# Fitting a Minibinder to a Phage Head Closure Protein

The target is a phage head closure protein from Oscillospiraceae, or possibly one domain of it.

Target sequence: MVKDKKIIIYNKTEVQDDIGNWVTAYQPIHPGSLWAYARQLSQKEYFAAGTAGYKEDMQFTVNWRRDIKPGMLIYYRETWYVIDRVDTFEGYKEDLKLFAKEAAQAEIPPADEIVPYGR

Starting minibinder, 91 residues: SNYYSARDLEEVAELIRKMKVREQARLWRRLKSFLERPGNPEGWIESVKKISPEAKKIGEIFKRIYRKSPEGFMEILKEALKAAEEILAQN

Modelled complex:
Amino acid sequence: MVKDKKIIIYNKTEVQDDIGNWVTAYQPIHPGSLWAYARQLSQKEYFAAGTAGYKEDMQFTVNWRRDIKPGMLIYYRETWYVIDRVDTFEGYKEDLKLFAKEAAQAEIPPADEIVPYGR
Amino acid sequence: SNYYSARDLEEVAELIRKMKVREQARLWRRLKSFLERPGNPEGWIESVKKISPEAKKIGEIFKRIYRKSPEGFMEILKEALKAAEEILAQN
């Protein structure tokens, strides 16, 4: 397993605009990009996840970090994914498996709601 | 409500149905956020109008109602939220 793909992980949050109204913002949780292993789930894995109520179609594996949560988004190869499940089966501070579903049209961040890393 | 008619709400719902799914979702999020944490109504209305040509017309309806009654404005926003949720659920 080689982490040879670049991804960006975004948090979905709310911020106040310059007139005090709360608006959605999508902000990276890290600078630049992250190295990830990326693969499509097998039909067996996809079916098993569906039986448990998940509709995941991708696995991304990244180095351990504490700040990845379900509901965050992954941008990979010009496609948005929503993280359904963060899996640590390999143990404490081992690599994280991020199971994600391609974002529906309603879930795609509008370009003007994307903000830079750092705030 | 004495501040808006059933026709006003029907027009808002019809305009929402004409919007693209991504624009409907954006309007829905704006409605949810404002009702949960109200800010500046006129500024918010102007930001809604920028979503699409349909949302511009919706914003004019909201502005007219707001000018008659801030209470009536909040009432139609709650109904618009319900309409947006129902329409998105059908997609």

The site has two parts. The target's strands present Glu14, Asn21, Trp22 and Thr24, while a stretch of helices and loops offers Gln105, the nonpolar Ala106, Ile108 and Pro110, and the acidic Asp112 and Glu113. The binder meets them mainly through its second helix and the following loop. All structures and binding outcomes here are computed rather than measured.

## Round 1

For this binder, changing Ala25 to Gly, Leu31 to Ile and Arg37 to His is predicted to hinder binding greatly. In the starting design, which stays the current lead, Ala25 rests against target Ala106, and Arg37 pairs with target Glu14 while lying against Trp22. Leu31 has no lasting contact. The variant cannot be placed reliably, but glycine may loosen the helix, and the mostly neutral histidine probably forfeits the salt bridge.

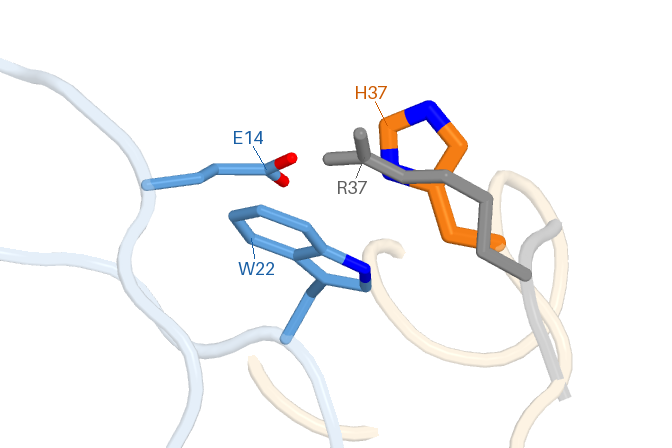
Arg37 to His beside target Glu14 and Trp22, with the old side chain gray, the new one orange and the target's residues blue. Dashes in these pictures mark polar contacts in a single prediction; the text goes by what most predictions agree on, which may be fewer bonds.

## Round 2

Versus the current lead, a design with Tyr4 to Phe, Val21 to Ile and Ser47 to Lys is predicted to bind better. Ile21, on the second helix, keeps valine's contact with target Ala106 and also reaches Gln105, so its extra carbon may improve packing. Lys47, on the third helix, grazes target Asp17, and position 4 remains unengaged. All three changes carry forward.

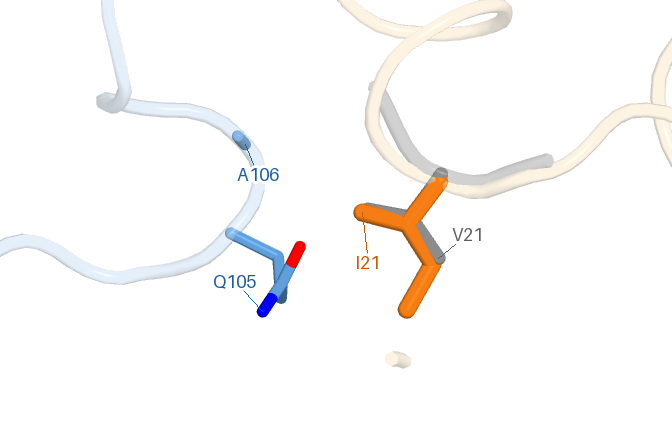
Val21 to Ile beside target Gln105 and Ala106.

## Round 3

Changing Ala25 to Val, Phe34 to Tyr and Lys47 to Arg is expected to make the binder much looser than the current lead, which stands. Phe34 and Lys47 only brush target Asn21 and Asp17, respectively, whereas Ala25 sits directly against Ala106. No dependable complex emerges; branched valine may crowd that contact or strain the helix.

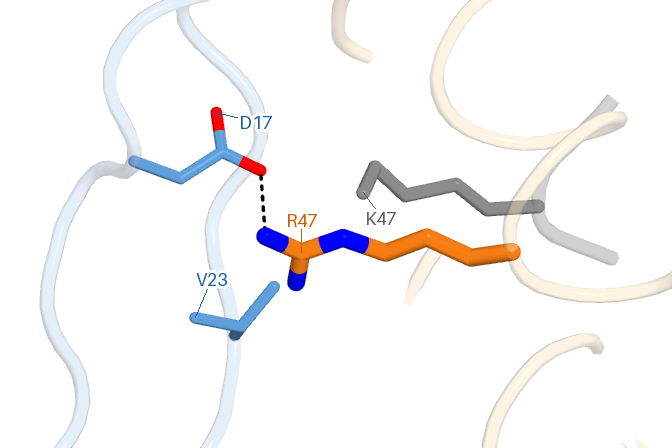
Lys47 to Arg near target Asp17 and Val23.

## Round 4

Against the target, Arg22 to Asp, Arg29 to Ser and Asn40 to Ala make for a far worse predicted binder, and are dropped. In the current lead, Arg22 lies along target Gln105 and Ile108, Arg29 meets Thr24 and pairs with Glu113, and Asn40 has a backbone hydrogen bond to Asn21. The new contacts are uncertain, but removing two positive charges and adding a negative one probably suits the acidic patch poorly.

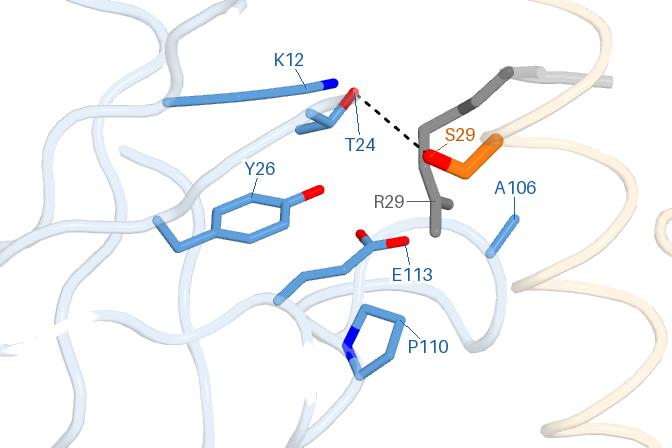
Arg29 to Ser among target residues including Thr24, Pro110 and Glu113.

## Round 5

Arg26 to Lys with Glu36 to Met is a predicted winner for binding the target. Lys26 keeps the salt bridge to target Asp112 but gives up Glu113 and Pro110, and binder Arg37 loses its bridge to Glu14. Methionine makes no steady contact, yet it removes a negative charge close to target Glu14, a relief that may outweigh those losses. Both changes are kept.

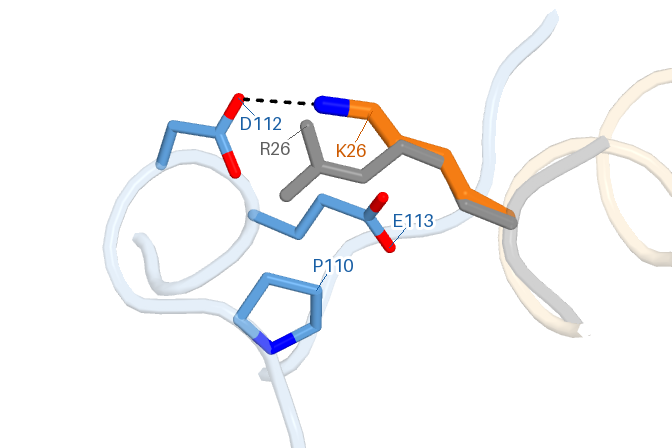
Arg26 to Lys beside target Pro110, Asp112 and Glu113.

## Round 6

For this binder, Arg22 to Lys, Ser33 to Glu and Phe34 to Ala sharply hinder modelled binding, and the current lead stays. The changes disturb Arg22's packing with target Gln105 and Ile108, Ser33's hydrogen bond to Glu14, and Phe34's light touch on Asn21. No clear arrangement replaces these, though glutamate at position 33 would plausibly repel target Glu14.

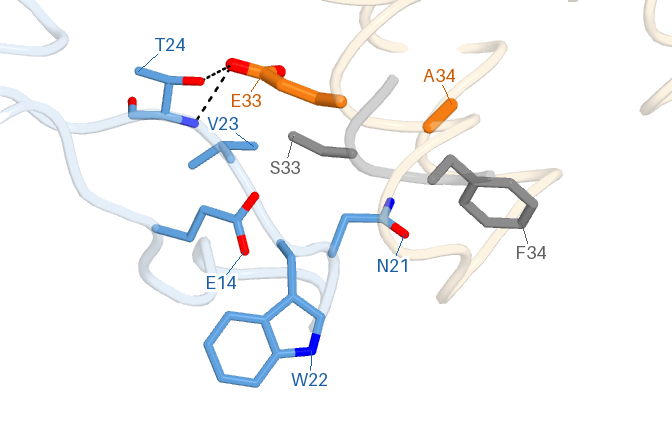
Ser33 to Glu and Phe34 to Ala near target Glu14, Asn21 and Trp22.

## Round 7

Versus the current lead, a design with Ala25 to Val and Lys26 to Arg is computed to bind far worse, and is set aside. Its placement is unresolved. Arginine has already shown that it can make Lys26's bridge to target Asp112, so suspicion falls on valine's bulk opposite target Ala106.

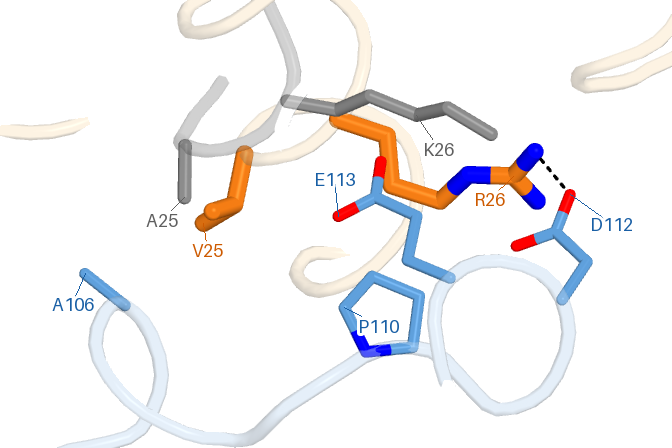
Lys26 to Arg and Ala25 to Val with target Ala106, Pro110, Asp112 and Glu113.

## Round 8

Changing Ala25 to Leu and Asn40 to Leu is expected to make the binder much looser, so neither change is kept. Leucine may not fit where Ala25 meets target Ala106, and the loop change could disturb the backbone hydrogen bond to target Asn21. Without a trustworthy complex, both explanations remain tentative.

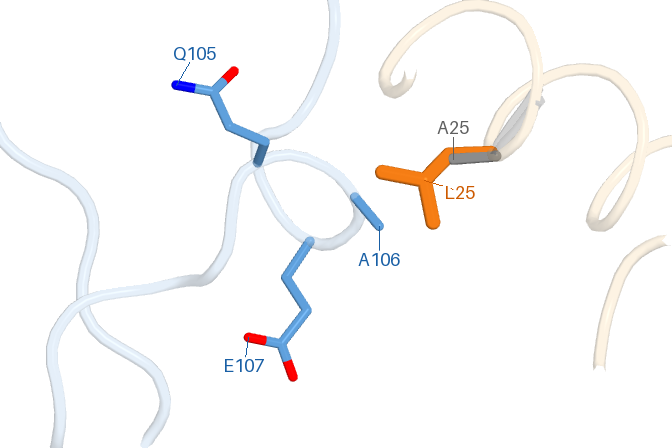
Ala25 to Leu, overlaid on the earlier design's pose, near target Gln105, Ala106 and Glu107.

## Round 9

Against the target, Lys26 to Arg, Lys47 to Ser and Lys63 to Glu make for a far worse computed binder, and are discarded. Arg26 adds a bridge to target Glu113. However, Lys47 by now pairs with target Asp18 and leans on Ile19, and serine does neither. Binder Arg29 also comes close to the like-charged target Lys12, while position 63, on the fourth helix, stays unengaged. Losing lysine's reach and charge at 47 is a plausible cause.

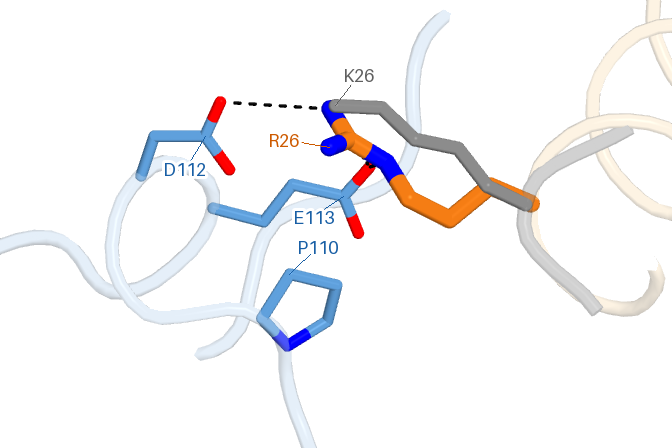
Lys26 to Arg beside target Pro110, Asp112 and Glu113.

## Round 10

The combination of Arg29 to Lys, Arg37 to Asn and Asn40 to Arg is a predicted loser by a wide margin. The current lead, which holds, uses these positions to engage target Thr24 and Glu113, Trp22, and Asn21, respectively. The variant finds no convincing fit, perhaps because lysine and asparagine lack arginine's reach and broad, flat end group.

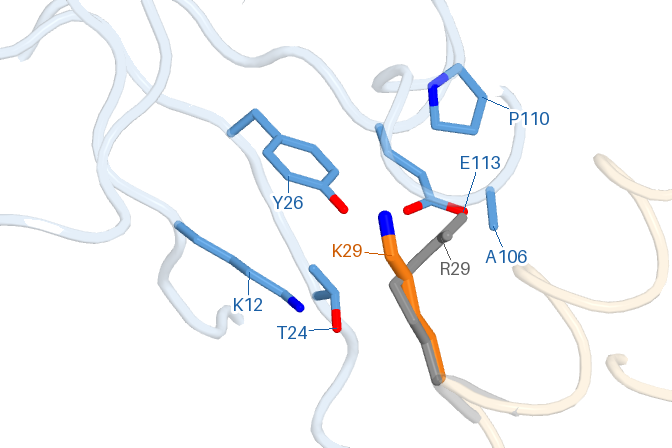
Arg29 to Lys, overlaid on the earlier design's pose, near target Thr24, Pro110 and Glu113.

## Round 11

For this binder, Trp28 to Glu is predicted to help binding, and it carries forward. The tryptophan, on the second helix, only skims target Lys12, and glutamate makes no lasting contact, so direct contacts do not explain the gain. Longer-range attraction to that lysine is one possibility.

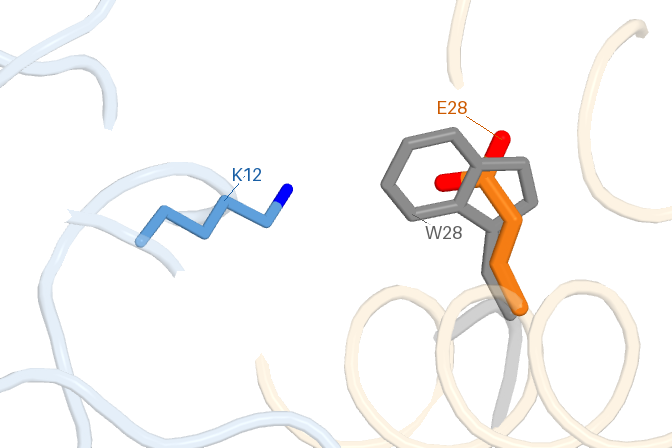
Trp28 to Glu near target Lys12.

## Round 12

Versus the current lead, a design with Lys26 to Arg, Asn40 to Tyr and Pro41 to Ala is modelled to bind better, and takes its place. Lys26 at this stage bridges both target Asp112 and Glu113; arginine does the same and adds packing against Pro110. Tyr40 preserves the backbone hydrogen bond to target Asn21 and settles against Ile19. Position 41 makes no steady contact either way. The added nonpolar contact may account for the gain.

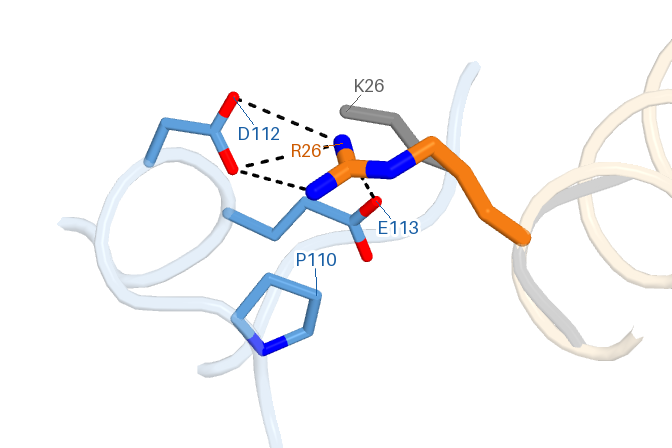
Lys26 to Arg with target Pro110, Asp112 and Glu113.

## Round 13

Changing Arg37 to Ser and Tyr40 to Pro is expected to make the binder much looser than the current lead, which remains. The bound arrangement is uncertain. Serine is probably too short to cover target Trp22, while proline removes the aromatic ring from target Ile19 and, being rigid and lacking an amide hydrogen, may break the backbone bond to Asn21.

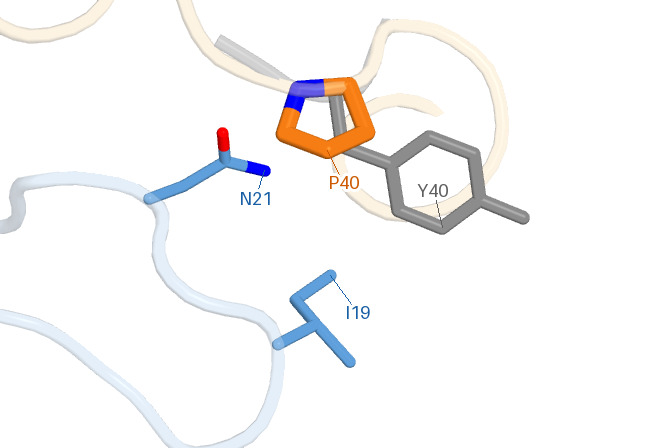
Tyr40 to Pro, overlaid on the earlier design's pose, beside target Ile19 and Asn21.

## Round 14

Against the target, Ile21 to Phe, Arg26 to Lys and Met36 to Gln make for a far worse predicted binder, and are not retained. Phe21 still meets target Gln105 and Ala106, but binder Arg22 loses Gln105 and Ile108, possibly displaced by the larger ring. Lys26 keeps only target Asp112, surrendering Pro110 and Glu113, and Gln36 adds just a faint contact with Glu14.

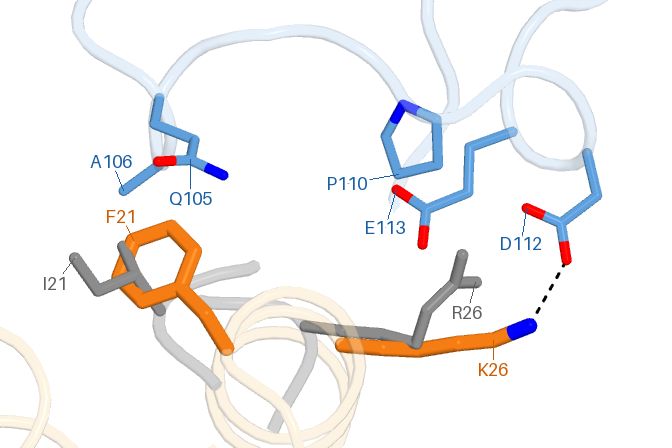
Arg26 to Lys and Ile21 to Phe with target Gln105, Ala106, Pro110, Asp112 and Glu113.

## Round 15

The set of Arg22 to Tyr, Ser33 to Ile and Lys47 to Arg is a heavy loser in predicted binding, leaving the current lead in place. No reliable complex results. Isoleucine cannot supply serine's side-chain hydrogen bond to target Glu14, and the other changes may upset Arg22's fit with target Gln105 and Ile108 and Lys47's with Asp18 and Ile19.

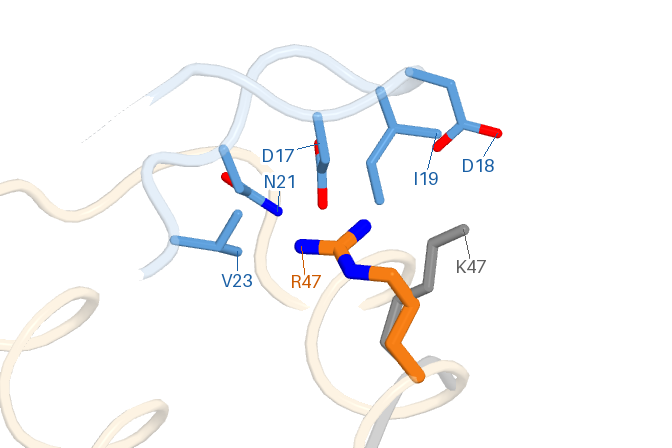
Lys47 to Arg, overlaid on the earlier design's pose, near target Asp17, Asp18 and Ile19.

## Round 16

For this binder, Arg29 to Asn, Met36 to Arg and Arg37 to Phe hinder computed binding, and are not adopted. Arg36 gains a salt bridge to target Glu14, and Phe37 contacts Glu14 as well as Trp22. Asn29 keeps target Thr24 and hydrogen-bonds to Lys12, but loses Pro110 and the bridge to Glu113. The new contacts apparently fail to repay that loss.

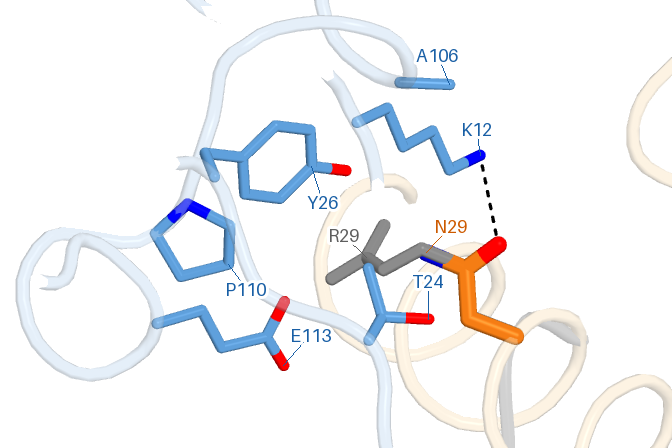
Arg29 to Asn among target residues including Lys12, Thr24, Pro110 and Glu113.

## What the target wants

The best design combines the changes of rounds 2, 5, 11 and 12, and is predicted to bind far better than the start, with a confidently modelled interface.

Final sequence: SNYFSARDLEEVAELIRKMKIREQARLERRLKSFLMRPGYAEGWIEKVKKISPEAKKIGEIFKRIYRKSPEGFMEILKEALKAAEEILAQN

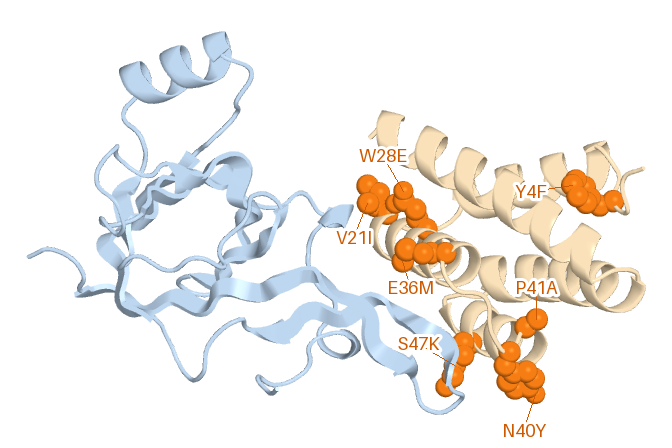
The final complex, with the target pale blue, the binder pale orange and the side chains that differ from the start as orange spheres.

Facing the target's helices and loops, the predictions favor a binder with medium-sized, nonpolar Ile21 and small Ala25 against Ala106, long Arg22 along Gln105 and Ile108, and positive Arg26 and Arg29 over Pro110 and the acidic pair. Lysine also appears workable at 26. Around the target's strands, they favor a small hydrogen-bonding Ser33 for Glu14, Arg37 against Trp22, aromatic Tyr40 on Ile19 with a backbone bond to Asn21, and Lys47 reaching Asp18. Glutamate is preferred to tryptophan at binder position 28.

The predictions discourage replacing the binder's Ala25, placing acids near target Glu14, shortening the basic side chains at 22, 29, 37 or 47, and introducing phenylalanine at 21 or proline at 40. Only the change at 28 is tested alone, so the other preferences are inferences from contacts and combined changes.